# Mutating a minibinder against a YgjP-like metallopeptidase domain

The target was a YgjP-like metallopeptidase domain-containing protein from the Parcubacteria group, and the binder was an 82-residue minibinder. Every structure and binding outcome here came from prediction, and nothing was measured.

Target sequence: MSKHYRAHKERARGYVKERVETLSAVYGFQYGRIAIRNTKRSWGSCSELGNLNFNYKIVFLPDSLAEYIIVHELCHLREFNHSTRFWKHVESIIPDWKERRRALKRLERLPARVLYCSKEN

Starting binder: QKVTKEEIEETAQAAEMVMLFLLYGDEEEEEDEDADPNDHHHYHHPNFFAALLEKLSKEEAYKIAQRLLERLQYLLEQYQNQ

In silico complex, binder last:
């Protein structure tokens, strides 16, 4: 376990727990455990048993993107897929979810763009 | 034509995230004392920073961080001069 992960794990847990508890009280989610991870390839996950996992690095994203990820995983408690019904659940909580998803993708893709692009002048 | 604060912020944020995944992204915590052994199926939200960085050598990955910093410096100079 890295010093960085160890140093930030509990802050990440508090950040996620506060938001999951608030959203669950408002929208009626029933969830199992919340775990903070240092996963390589995901921001978060939801299991079929309702257990939620989040990469501790989400606390280094802008709040609007971190909140989108948290809501995305909560909505899997209702739809264990990415159907139209799933996105309607997301939309009911975050009406601008499409812009937040685009912003996250834009942020994630910028590194590749500077690798492959000539100067943008 | 105009450099925006948003473009500057996005570039700075991307540089920070790339460094976090370079320095701390190869560590996975496999421990879960409270794991349910029947909890096999997870729906994951993918993270594309790692997907990119896996395709690159360490030298190429650090070069991306360098280019993001150079881009940030360029954007700040343009913003100051507009």
């Amino acid at each position: 376990m890295s010093k960085h992960y160890r140093a930030h794990k509990e802050r990440a847990r508090g950040y996620v727990k506060e938001r999951v508890e608030t959203l669950s009280a408002v929208y009626g989610f029933q969830y199992g455990r919340i775990a903070i991870r240092n996963t390589k390839r995901s921001w978060g996950s939801c299991s079929e048993l309702g257990n939620l996992n989040f990469n501790y690095k989400i606390v280094f994203l802008p709040d609007s993107l971190a909140e989108y990820i948290i809501v995305h995983e909560l909505c899997h408690l209702r739809e264990f897929n990415h159907s139209t019904r799933f996105w309607k659940h997301v939309e009911s909580i975050i009406p601008d979810w499409k812009e937040r998803r685009r912003a996250l993708k834009r942020l994630e893709r910028l590194p590749a763009r500077v690798l492959y692009c000539s100067k943008e002048n | 034509q105009k450099v925006t604060k948003e473009e500057i912020e996005e570039t700075a944020q991307a540089a920070e995230m790339v460094m976090l995944f370079l320095l701390y992204g190869d560590e996975e915590e496999e421990e879960d004392e409270d794991a349910d052994p029947n909890d096999h199926h997870h729906y994951h939200h993918p993270n594309f920073f790692a997907a990119l960085l896996e395709k690159l050598s360490k030298e190429e990955a650090y070069k991306i961080a360098q280019r993001l910093l150079e881009r940030l410096q360029y954007l700040l100079e343009q913003y100051q001069n507009q």

The starting binder laid its first helix across target W43, F60, L61 and L107. A long loop led into a short strand that paired with the target's backbone around G44 and C46. Helices 2 and 3 covered the target's helical stretch from L107 to L115. Each mutant was compared with its parent, the best design up to that point.

## L52K

Binder L52, in helix 2, packed on target P111 and A112. L52K was predicted to loosen the binder's hold. The mutant had no reliable pose, perhaps because a charge suited this nonpolar patch poorly.

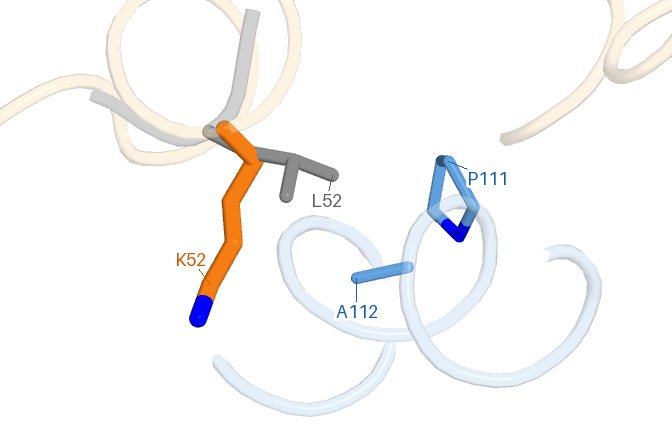
L52K near target P111 and A112, with the old side chain gray, the new one orange and target residues blue. Here and below, any dashes link polar atoms that lie close in one sampled model; the description keeps to bonds found in a majority of the models.

## L52G

The same leucine, resting on target P111 and A112, became glycine. This shifted predicted binding unfavorably. G52 only grazed target Y116, so removing the side chain probably cost useful packing, and glycine also tends to destabilize helices.

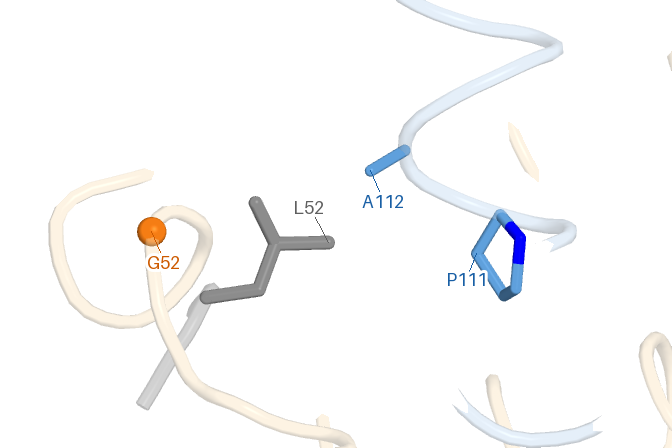
L52G with target P111 and A112.

## I64Y

Binder I64, in helix 3, lay against target P111 and L115. Following I64Y, the modelled complex was far less stable. No dependable pose emerged, though the large ring may have crowded a space that fitted isoleucine.

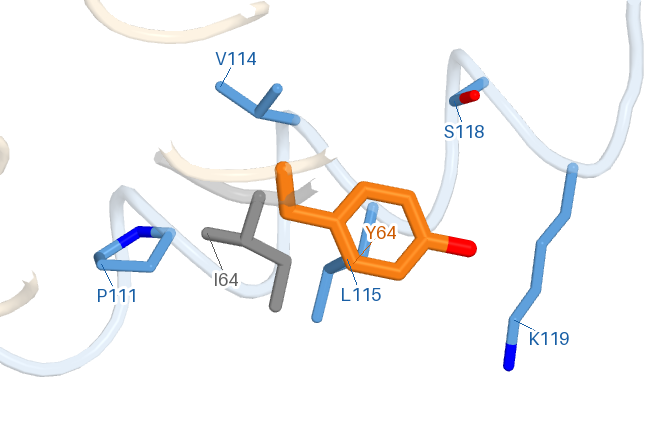
I64Y with target P111, V114 and L115.

## F48L

Binder F48, in helix 2, packed on target E108. F48L yielded a binder predicted to grip about as firmly as the parent. Leucine kept that packing and added a backbone hydrogen bond to E108, suggesting that the ring was dispensable. The parent was retained.

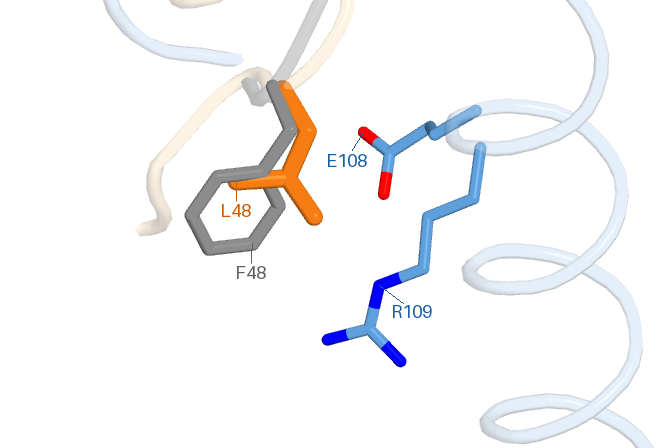
F48L with target E108 and R109.

## L68Q

Binder L68, in helix 3, touched target L110, P111 and V114. L68Q was expected to make binding much weaker. The binder could not be placed with confidence, plausibly because an amide would lack hydrogen-bond partners among these nonpolar residues.

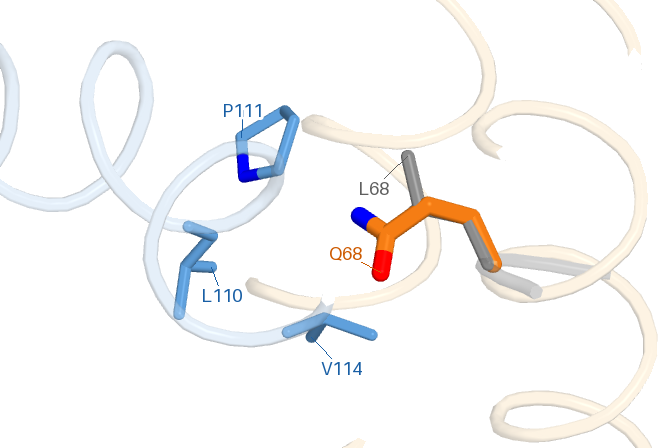
L68Q with target L110, P111 and V114.

## A14P

Binder A14, within helix 1, sat against target L110. A14P yielded a far looser binder in the prediction. Its pose was uncertain, but proline lacks the backbone NH that a helix needs and probably distorted this one.

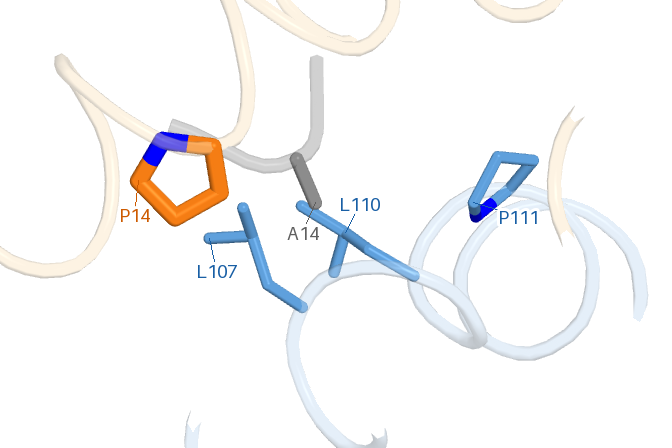
A14P with target L107, L110 and P111.

## E27F

Binder E27, in the long loop, packed on target S2 and hydrogen-bonded to its side chain and backbone. E27F left the predicted hold looser. F27 merely brushed target K40. A phenyl ring cannot replace those hydrogen bonds, which likely helped secure the loop.

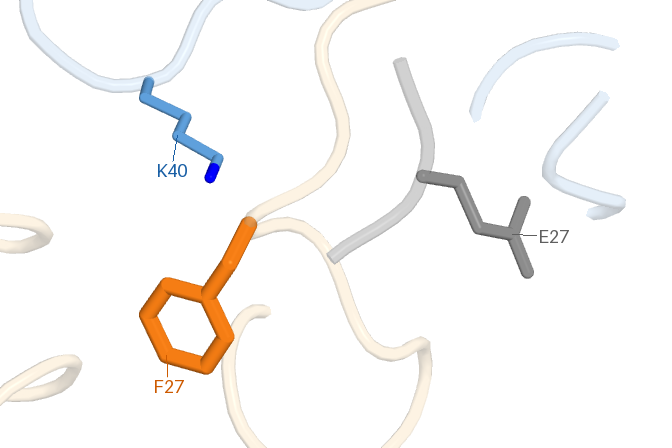
E27F with target K40, the old binder overlaid on the new pose.

## Q13T

Binder Q13, in helix 1, hydrogen-bonded to the backbone of target F60 and packed on P62 and L107. Q13T shifted computed binding favorably and was carried forward. Threonine gave up the hydrogen bond but packed on target L61 as well as P62 and L107. Its short, branched side chain seemed to fit this nonpolar surface better.

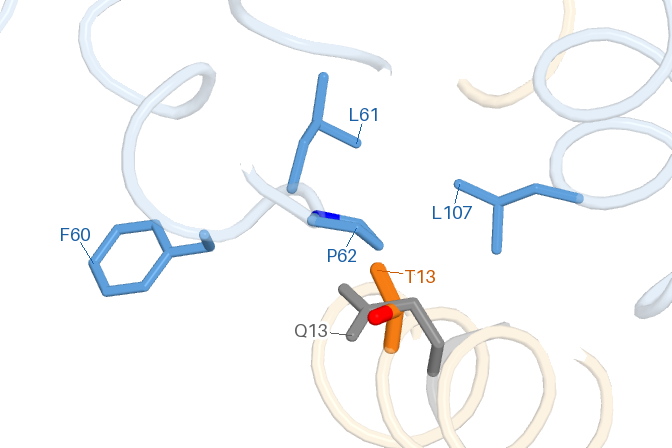
Q13T with target F60, L61, P62 and L107.

## F48Y/L52F

In helix 2, binder F48 touched target E108, and L52 touched P111 and A112. Following F48Y/L52F, the complex was predicted to be more stable, and this mutant became the parent. Y48 kept its packing and added a backbone hydrogen bond to E108, while F52 extended its contacts to target Y116. The larger nonpolar surface at 52 was a plausible contributor, but neither mutation was tested alone.

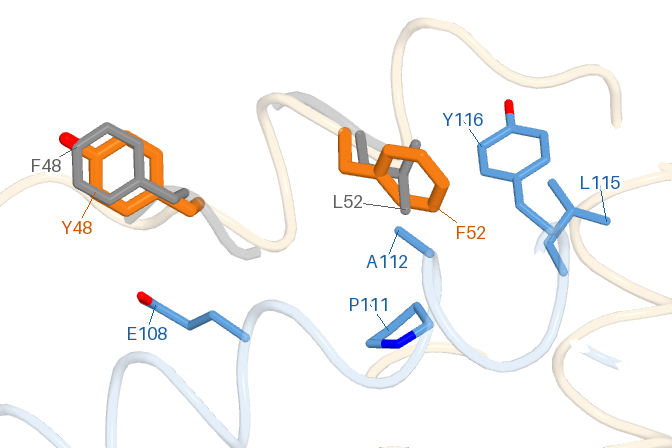
F48Y/L52F with target E108, P111, A112 and Y116.

## N47S

Binder N47, just before helix 2, made a backbone hydrogen bond with target R41 and packed on R41, S42 and W43. N47S gave a binder expected to grip less firmly. Serine kept the backbone bond and gained a hydrogen bond to target E108, but no longer packed on R41. Asparagine may have filled this site better.

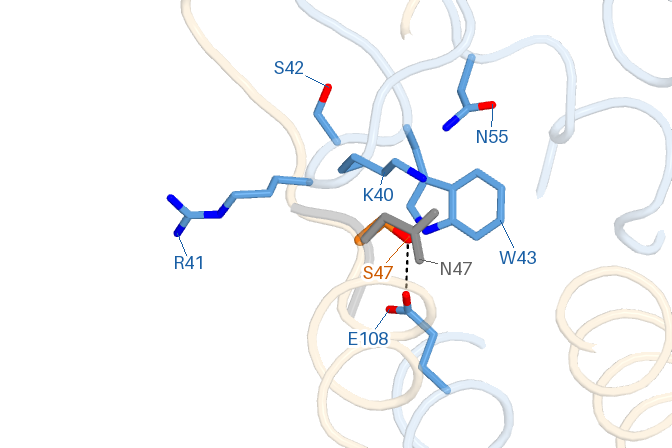
N47S with target R41, S42, W43 and E108.

## T13S/N47K

Binder T13 packed on target L61, P62 and L107, while N47 lay along R41 to W43. There was reason to expect weaker binding from T13S/N47K. S13 hydrogen-bonded to the backbone of target F60 but lost L61 and L107. K47 touched only W43 and lost the backbone bond to R41. Either change could have been responsible.

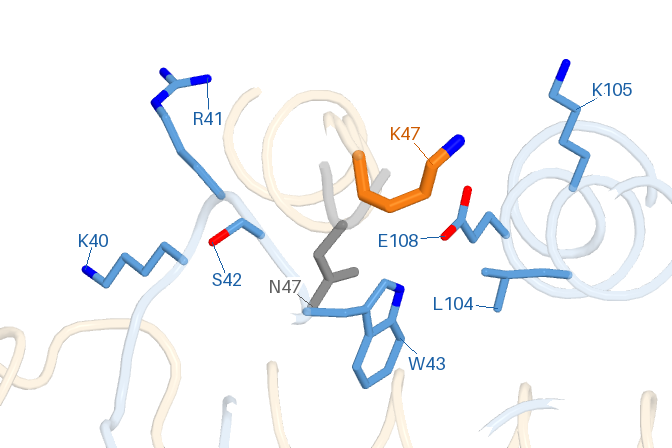
N47K with target R41, S42 and W43.

## D34Y

In the parent, binder loop residue D34 formed a salt bridge with target R13. D34Y yielded a tighter predicted binder and was kept. Tyrosine packed on target R13 and A35, and nearby binder E30 gained a backbone hydrogen bond with target N38. An aromatic face can lie along an arginine, and that packing may have been worth more than the salt bridge.

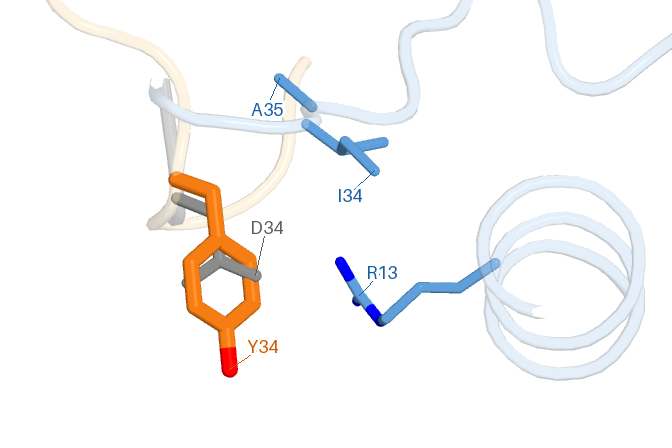
D34Y with target R13, I34 and A35.

## L68E

Binder L68 now rested on target L110 and V114. L68E left the modelled hold far looser. Glutamate touched L110 but lost V114. As with glutamine, the likely cost was placing a polar group against a hydrophobic surface.

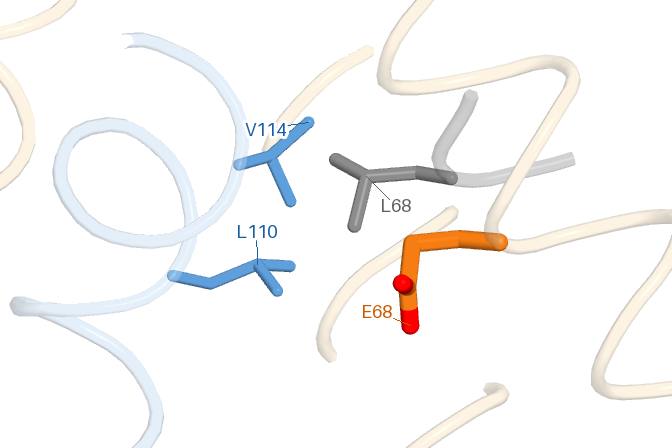
L68E with target L110 and V114.

## A35V/L68E

Binder A35, in the loop, made only glancing contact with target R33 and A35, while L68 packed on L110 and V114. A35V/L68E shifted predicted binding sharply for the worse, and no trustworthy pose was found. L68E alone had already done badly, so this revealed little about the valine beyond its failure to compensate.

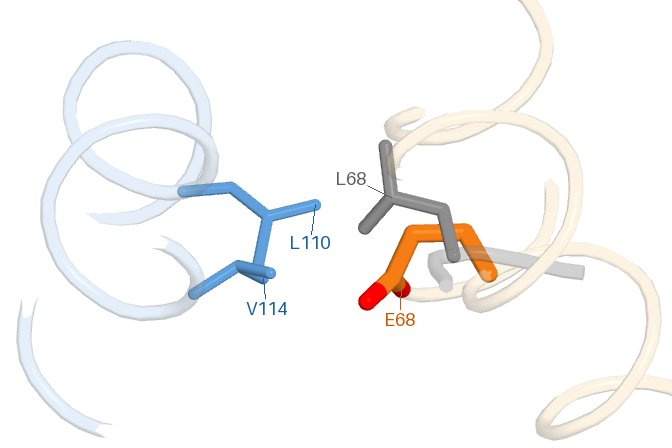
L68E, from the double mutant, with target L110 and V114.

## E30Q/I64M

Binder loop residue E30 packed on target S2, Y5 and R6, with a salt bridge to R6, a hydrogen bond to S2 and a backbone bond to N38. I64 packed on target P111, V114 and L115. Following E30Q/I64M, the computed complex was much less stable. Q30 lost those polar links and touched only target M1 and Y5, while M64 lost V114. Removing the charge may have released the loop, but the two effects could not be separated.

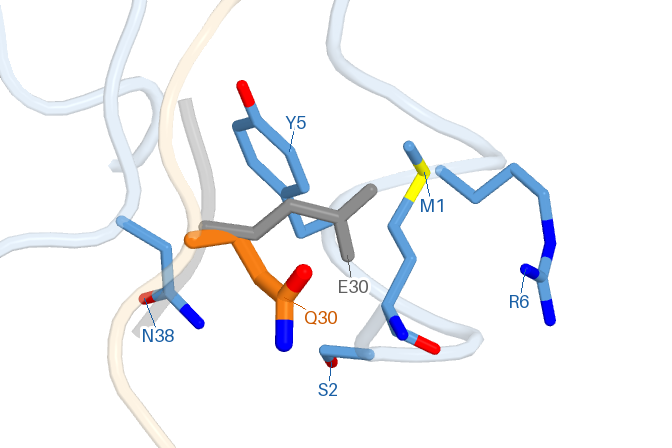
E30Q with target M1, S2, Y5, R6 and N38.

## F49M

Binder F49, in helix 2, packed on target L107, E108 and P111. F49M yielded a binder predicted to grip more firmly, and it became the parent. Methionine touched the same residues, so the contacts did not explain the gain. Its flexibility may have allowed a closer fit.

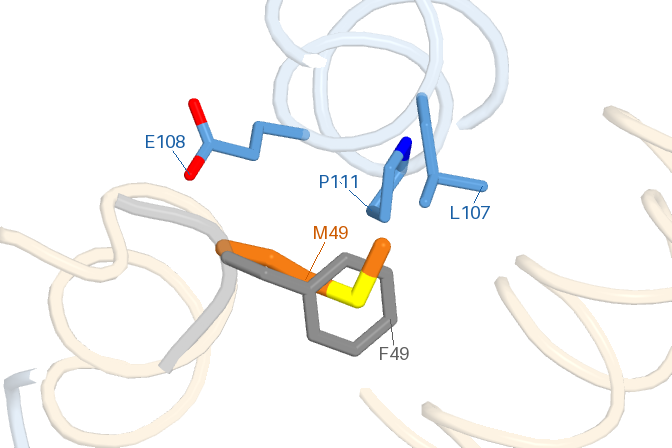
F49M with target L107, E108 and P111.

## Y48K/R67I

Binder Y48 packed on target E108 and bonded to it through its backbone. R67, in helix 3, packed on target V114 and hydrogen-bonded to the backbone of V114 and L115. Y48K/R67I was expected to make binding neither stronger nor weaker, and was not adopted. K48 preserved the E108 contacts, while I67 kept only the packing on V114. Both sites appeared tolerant, although opposing effects could have cancelled.

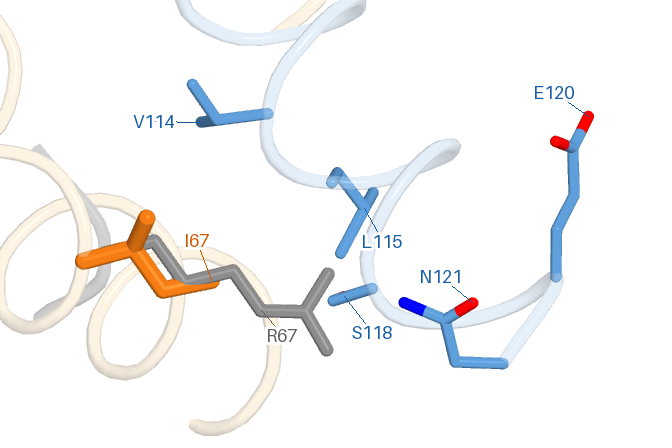
R67I with target V114 and L115.

## H41Y

Binder H41, just before the short strand, packed on target E48 and shared a backbone hydrogen bond with it. H41Y yielded a binder roughly equivalent to the parent in predicted affinity, and the parent stayed. Tyrosine kept both contacts, suggesting that the backbone mattered more than the type of ring.

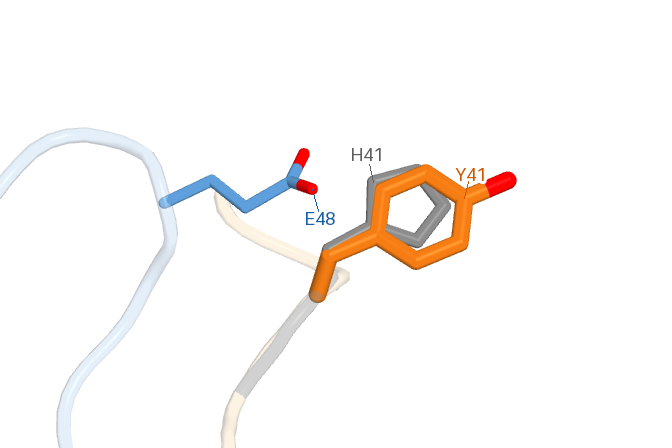
H41Y with target E48.

## E6S

Binder E6, in helix 1, formed a salt bridge with target R106 but also lay near the like charge of E99. E6S left the predicted hold about as it was, and was not kept. Serine made no lasting target contact, so the lost attraction and relieved repulsion may have balanced.

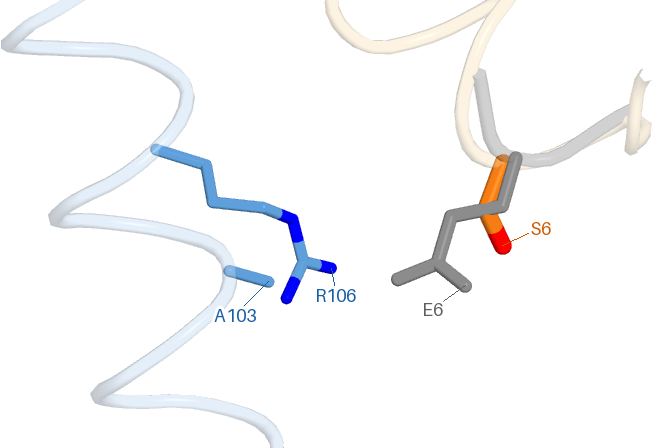
E6S with target A103 and R106.

## The final design

The best design carried Q13T/D34Y/F48Y/F49M/L52F. It had a confidently modelled interface and was predicted to bind far better than the start.

Final binder: QKVTKEEIEETATAAEMVMLFLLYGDEEEEEDEYADPNDHHHYHHPNYMAAFLEKLSKEEAYKIAQRLLERLQYLLEQYQNQ

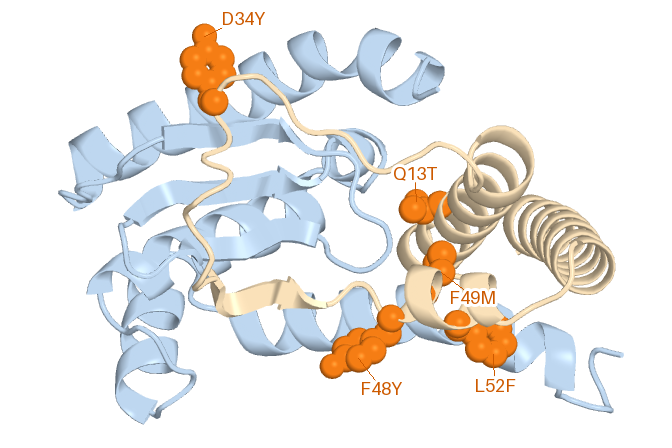
The final complex, with the target pale blue, the binder pale orange and the mutated side chains as orange spheres.

## What this target wants from a binder

The predictions favored nonpolar packing along the target's L107 to Y116 stretch: methionine at binder position 49, isoleucine at 64, leucine at 68, and phenylalanine at 52, the last tested only alongside Y48. In helix 1, they favored compact residues, with threonine at 13 against target L61, P62 and L107, and alanine at 14 against L110.

In the long loop, the models preferred tyrosine at 34 against target R13, and supported keeping glutamate at 27, and probably at 30, near the target's N-terminus. Asparagine suited position 47, just after the strand that paired with the target in both the starting and final designs. Positions 6, 41, 48 and perhaps 67 accepted the alternatives tried.

The predictions argued against polar residues at 68, lysine or glycine at 52, tyrosine at 64, proline at 14, phenylalanine at 27 and serine at 47.